User: How does this 85-residue minibinder sit on its target, an excisionase-family DNA binding domain-containing protein from Tsukamurella?

Target: MTTTQTNPSTTSDIDELRSRAAISIPRAGEILGISRANAYSLADRGELPSIALGGRRLVPTAALRAMLGVEA

Starting design: SAEGLVFIIFERAKGRLQRRRGMSSEEAERKLRRVLGFDPEDDKFRRLAYTAVSFARWMMKRGISISDALEALAEMIVEEVLKED

Predicted starting complex, target first:
């Protein structure tokens, strides 16, 4: 079947983690498969690293790759 | 120190902007200062410094070198600077 050759959502998530240096906390939650509220809770507890940059809180994709076991 | 960490990240980010975009030293510094702030008493600078140290410690606890953490931070800053263009 022609559609069995890819998993676009999973592949797109991994590609994003490799191509971007930073993503939002809600987007990190989507990739981790948790709610926005849970993602913010993890960030507040330091379990999901976030960097204060330019008035924003951003998750280093390096941290997500480490958490998920994805090689750079 | 936290301040020293930020200055290292600043220099690494500057080098990336010069290499990848051909920015002069002065242009790269101007853009970086806009994103990072101008001195250690700036709230942007202080907040970045605190969270950068926390991230570096988080990475080291997982066996990842501080050098790799610094490179990740430098790339984040470059990405933010170029977004403002």
């Amino acid at each position: 079947m022609t559609t069995t050759q890819t998993n676009p959502s999973t592949t797109s998530d991994i590609d994003e983690l490799r191509s971007r240096a930073a993503i939002s906390i809600p987007r990190a939650g989507e990739i981790l498969g948790i709610s926005r509220a849970n993602a913010y809770s993890l960030a507040d507890r330091g379990e999901l690293p976030s960097i204060a940059l330019g008035g924003r809180r951003l998750v280093p994709t390096a941290a997500l790759r480490a958490m998920l076991g994805v090689e750079a | 120190s936290a301040e020293g960490l930020v200055f290292i990240i600043f220099e690494r980010a500057k080098g990336r902007l010069q290499r990848r975009r051909g920015m002069s030293s002065e242009e790269a510094e101007r853009k970086l200062r806009r994103v990072l702030g101008f001195d250690p008493e700036d709230d942007k600078f202080r907040r970045l410094a605190y969270t950068a140290v926390s991230f570096a410690r988080w990475m080291m606890k997982r066996g990842i070198s501080i050098s790799d953490a610094l490179e990740a931070l430098a790339e984040m800053i470059v990405e933010e600077v170029l977004k403002e263009d």

Reply: It binds through helices 3 and 4 in the model. On helix 3, T51 hydrogen-bonds to the target's A52 backbone, while F55 and W58 cover a nonpolar patch around target P49. On helix 4, M76 nestles among target A21, A22, I51, L58 and P60, and E79 and E80 form salt bridges with target R20 and R56, respectively. All structures and outcomes here are computed predictions, not measurements.

User: How does V6I/F45Y/T51L/W58Y change affinity for the target?

Reply: It probably lowers it sharply. No reliable pose emerges. Binder positions 6 and 45 had no steady contact, so suspicion falls on replacing the small, polar T51 and shrinking the ring that covered target P49, A63, A66 and M67.

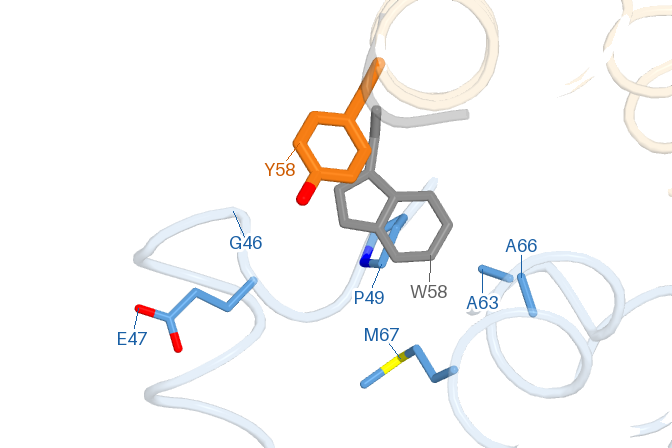
W58Y laid onto the starting pose near target P49, A63, A66 and M67, with the old side chain gray, the new orange and target residues blue. Only one of the repeated predictions is pictured each time, with dashes for its possible hydrogen bonds; the description keeps to bonds found in a majority of the models.

User: Say what T51S does to the interaction.

Reply: It is predicted to tighten it, making this mutant the current lead. Serine keeps threonine's contact with target I51 and its hydrogen bond to the target's A52 backbone. The contacts don't explain the gain, though shedding a methyl may ease the fit against that strand.

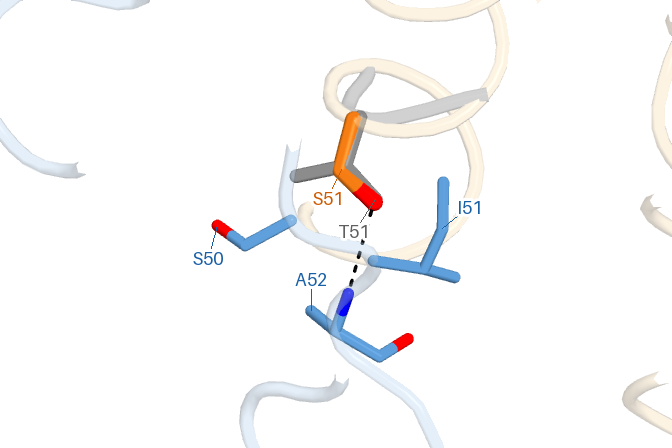
T51S beside target S50, I51 and A52.

User: Would you expect M59F/A72I/E75R/E80S to loosen the binder's hold?

Reply: Yes, the predicted hold is looser. F59 gains contact with target P60, A62 and A63, and I72 with target A62, but R75 only grazes target A21 and S80 gives up the bridge to target R56. Binder S51 also loses its hydrogen bond, so the added bulk may shift helix 3.

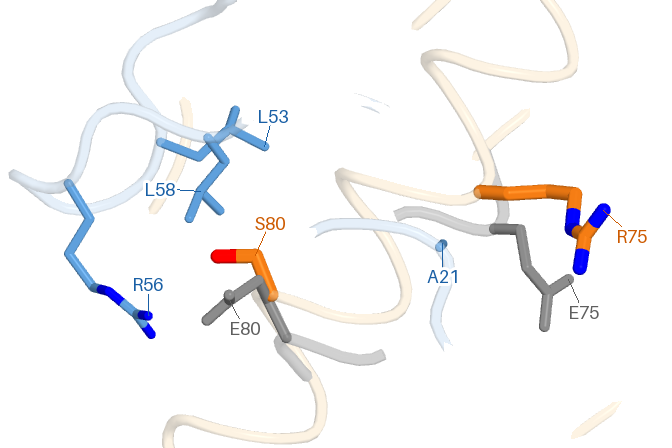
E80S and E75R with target A21, L53, R56 and L58.

User: What does S51M/W58V/L73F/E79D do to affinity?

Reply: It probably lowers it greatly, and the model cannot place the binder with confidence. Binder positions 51 and 73 both grow beside target I51, valine removes the broad tryptophan ring, and aspartate shortens the reach toward target R20. Any of these could be responsible.

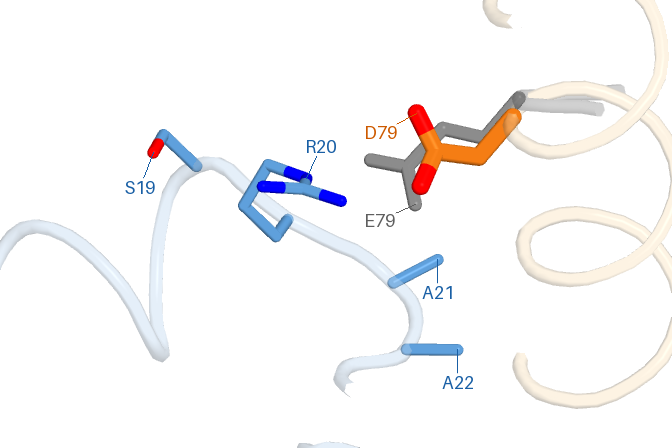
E79D near target R20, A21 and A22.

User: Say how L48S/F55V/E80R/K83E affects the interaction.

Reply: It loosens the modelled interaction. S48 gains a hydrogen bond to the target's A52 backbone, and E83 pairs with target R20, which K83 approaches in the current lead. However, V55 loses target P60, and R80 puts a positive charge beside target R56. Those costs may outweigh the gains.

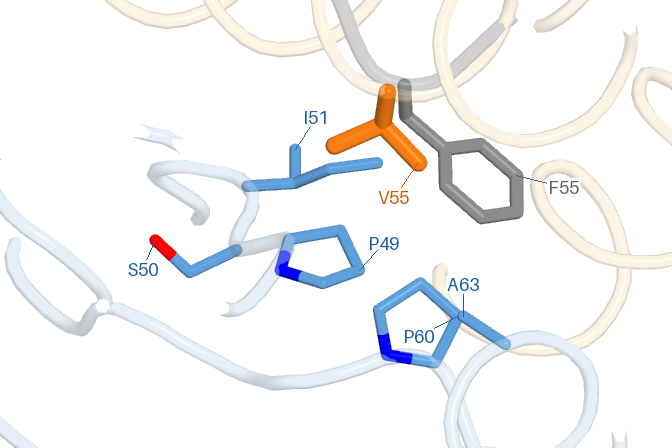
F55V among target P49, S50, I51 and P60.

User: Would you expect M76Y to loosen the hold?

Reply: Yes, the predicted hold is far looser, with no dependable pose. Flexible methionine fits among target A21, A22, I51, L58 and P60. A rigid ring tipped with a hydroxyl is probably too bulky for that nonpolar hollow.

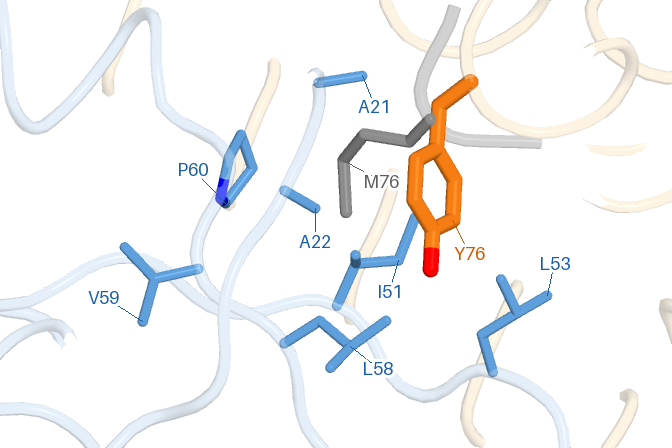
M76Y among target A21, A22, I51, L58 and P60.

User: How does L36W/A52Y/F55Y/E79K change affinity?

Reply: It probably lowers it steeply, and no convincing complex forms. Large rings replace binder L36 and A52, which only brushed target L53 and I51. Y55 brings a hydroxyl to a nonpolar patch, and K79 reverses the charge facing target R20. Crowding and repulsion are both plausible.

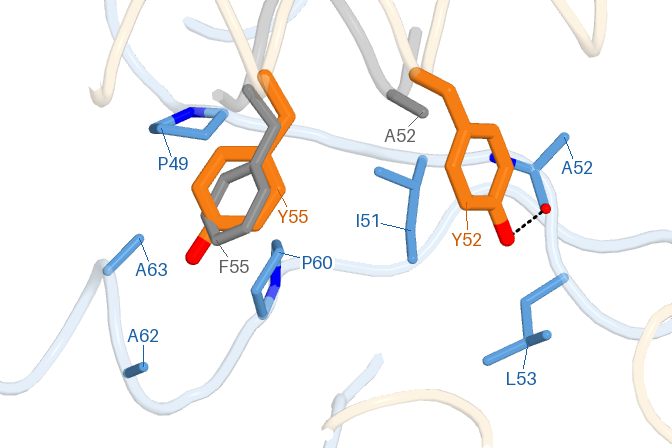
F55Y and A52Y near target P49, I51, L53 and P60.

User: Say what D85Q does to the interaction.

Reply: Nothing notable is predicted. The binder's last residue makes no lasting target contact as either aspartate or glutamine, so its charge seems unimportant. The current lead still carries only T51S.

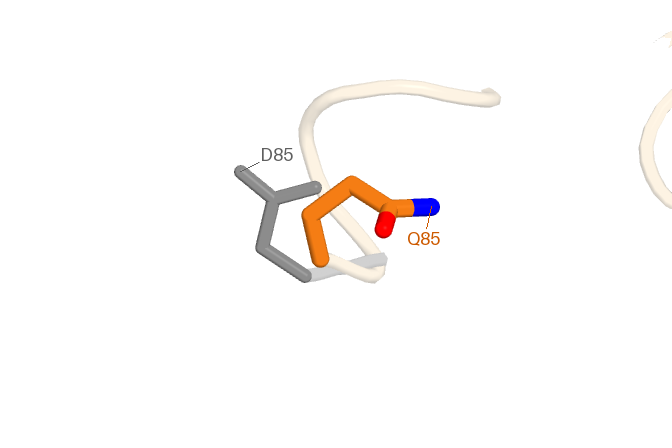
D85Q, with no target residue close enough to draw.

User: Would you expect M59V/E75V/E79D/E80Q to loosen the hold?

Reply: Yes, the prediction is much weaker binding. D79 loses the bridge to target R20 and the hydrogen bonds to the backbone of target A21 and A22, presumably for lack of reach. Q80 drops the bridge to target R56, while V59 and V75 contribute little contact. The edits' separate shares are unknown.

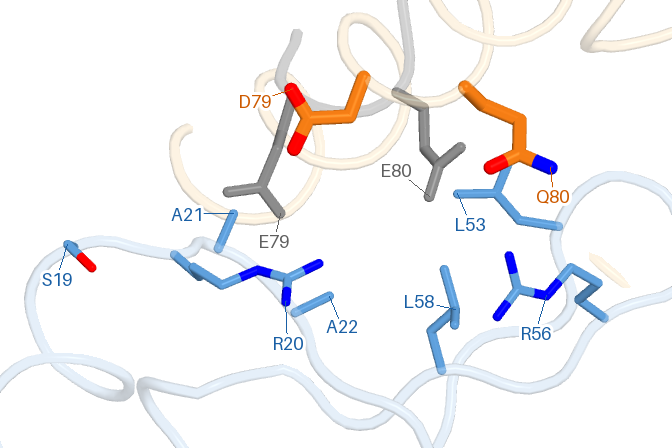
E79D and E80Q with target R20, A21, A22, L53 and R56.

User: What happens to affinity with E80V?

Reply: It probably stays about the same. Valine gives up the bridge to target R56 and only skims target L53 and L58. That bridge therefore looks dispensable, and its loss alone is unlikely to explain the earlier drops.

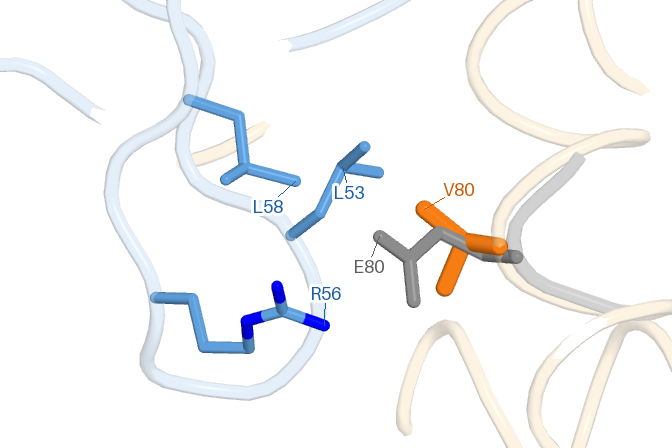
E80V beside target L53, R56 and L58.

User: Say what R47I does to the interaction.

Reply: It is predicted to loosen it. Both side chains make only glancing contact with target A52, so the contacts don't explain the loss.

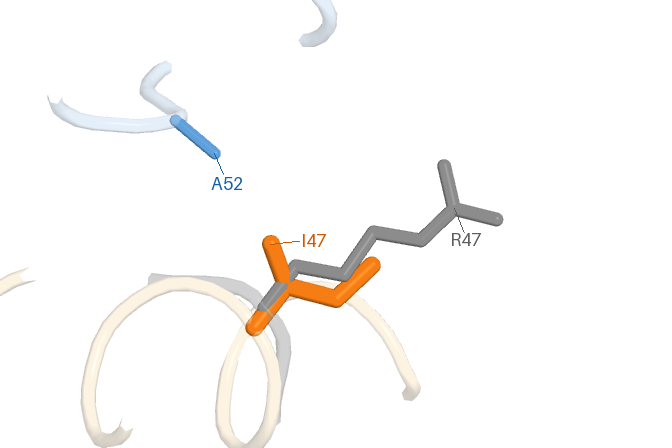
R47I near target A52.

User: Would you expect I8A/L48F/E71Q/E79Q to loosen the hold?

Reply: No, the predicted hold is essentially unchanged. Binder positions 8 and 71 make no steady contact, while F48 settles against target I51 and L53. Q79 loses the salt bridge but still hydrogen-bonds to the target's A21 backbone. Length may matter more than charge there, although F48 could be compensating.

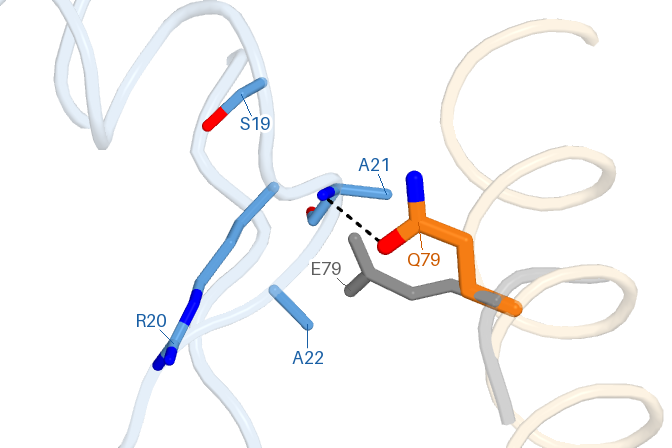
E79Q beside target R20, A21 and A22.

User: How does I77Y change affinity?

Reply: It probably lowers it substantially. Tyrosine rests against target L53 as isoleucine did, while binder E75 slips away from target A21. That hardly explains so large a drop, though the ring may disturb how helix 4 sits.

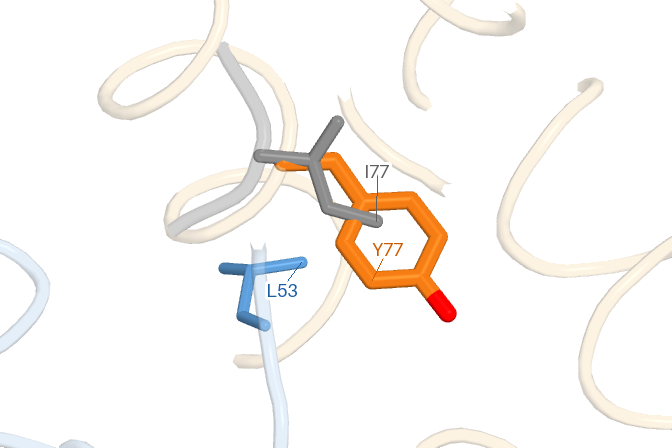
I77Y next to target L53.

User: Say what L36P/M76V/E79Q/K83E does to the interaction.

Reply: It tightens the predicted interaction, and these edits join T51S in the current lead. P36 lies against target L53 and G54, and binder R47 gains a hydrogen bond to the target's G54 backbone. The smaller V76 keeps target A21, A22 and P60 but releases I51 and L58. Q79 retains the backbone hydrogen bonds while E83 takes over the bridge to target R20, replacing a repulsion. No single edit can take the credit.

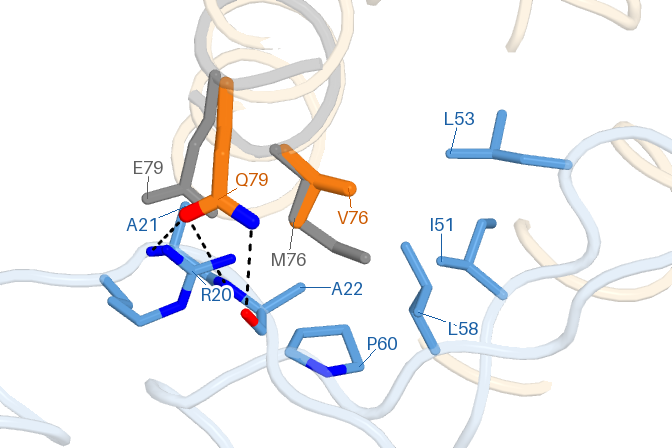
M76V and E79Q with target R20, A21, A22 and P60.

User: Would you expect R47F/A52E/M59K/R62A to loosen the hold?

Reply: Yes, drastically in the prediction, which yields no trustworthy pose. Phenylalanine's side chain cannot hydrogen-bond to target G54, and binder E52 and K59 bring charges near the target's nonpolar I51 and A63. Those seem likelier causes than losing binder R62, which had no steady contact.

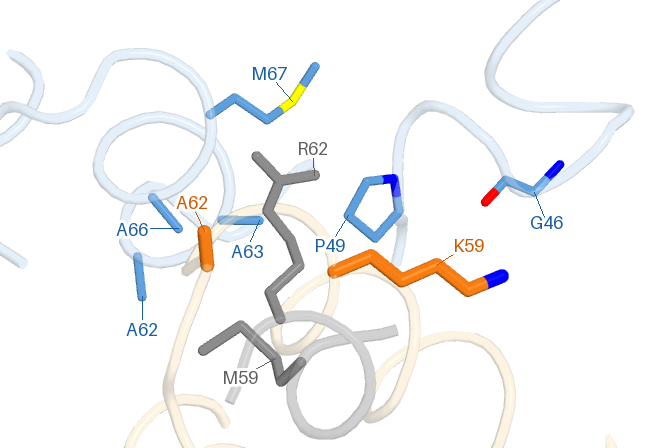
M59K and R62A laid onto the current lead's pose near target P49, A62, A63 and A66.

User: What does F55L do to affinity?

Reply: It probably lowers it. Leucine keeps target P49 and P60 and adds S50 and I51, but binder L73 loses target I51. A flat ring may suit the prolines better than a branched chain, even one that touches more residues.

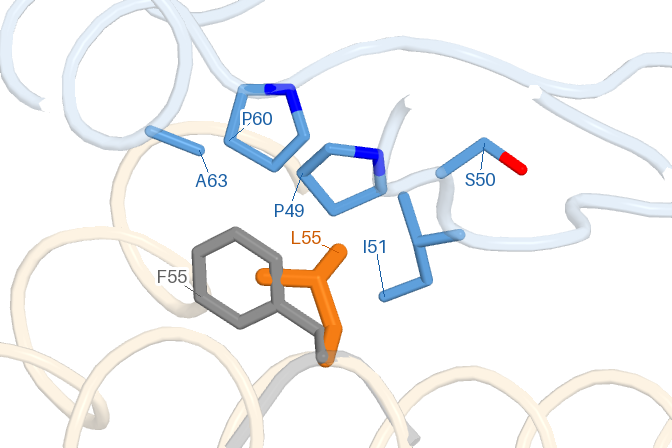
F55L among target P49, S50, I51 and P60.

User: Say how P36A/R47N/L73I/Q79A affects the interaction.

Reply: It is predicted to loosen it. I73 still meets target I51, but A36 and N47 both lose target G54, and A79 forfeits the backbone hydrogen bonds to target A21 and A22. Weaker anchoring on both target loops is a plausible cause.

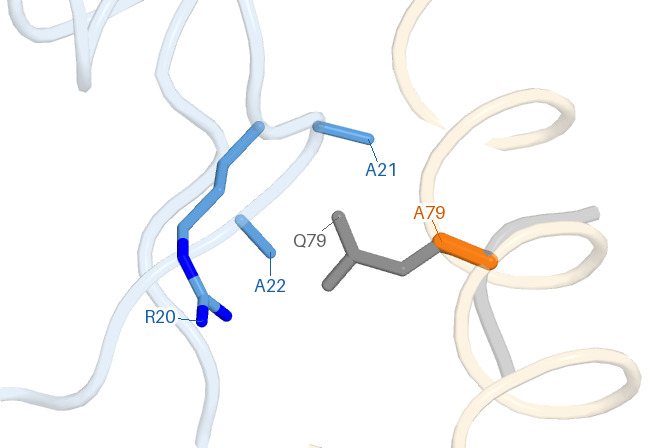
Q79A near target R20, A21 and A22.

User: Would you expect I77V to loosen the hold?

Reply: No, the predicted hold is about the same. In the current lead, I77 only brushes target L53, so little seems lost when valine withdraws from it. The edit is not carried forward.

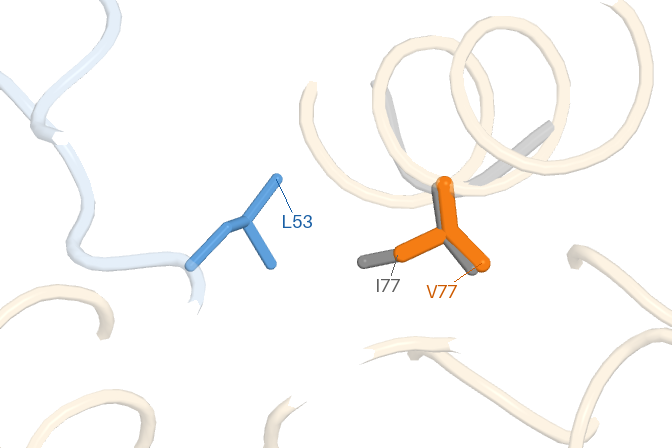
I77V near target L53.

User: Which design comes out best, and what does this target want?

Reply: The best is L36P/T51S/M76V/E79Q/K83E, with a confidently modelled interface and better predicted binding than the start.

Final design: SAEGLVFIIFERAKGRLQRRRGMSSEEAERKLRRVPGFDPEDDKFRRLAYSAVSFARWMMKRGISISDALEALAEVIVQEVLEED

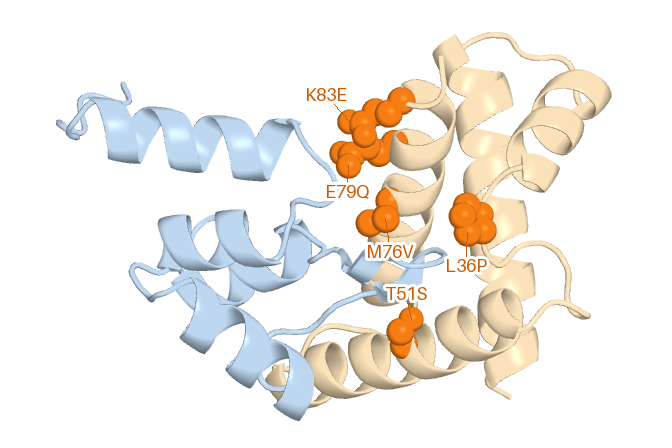
The whole final complex, with the target pale blue, the binder pale orange and side chains that differ from the start as orange spheres.

The predictions favor a nonpolar centre, with binder F55 against target P49 and P60, and a modest aliphatic residue at binder 76 against target A21, A22 and P60. Binder W58 spans target P49, A63, A66 and M67 and looks worth keeping, though it is never changed alone. At binder 51, serine is favored over threonine beside the target's I51 and A52.

Around that centre, they favor binder P36 and R47 at target G54, a side chain at binder 79 long and polar enough to hydrogen-bond to the backbone of target A21 and A22, and an acid such as E83 facing target R20. These preferences rest mostly on combined edits. Binder positions 80 and 85 have some freedom.

They disfavor tyrosine at binder 76 or 77, leucine at 55 and isoleucine at 47. With less certainty, they also argue against bulk at binder 51, short side chains at 79 and positive charges facing the target's arginines.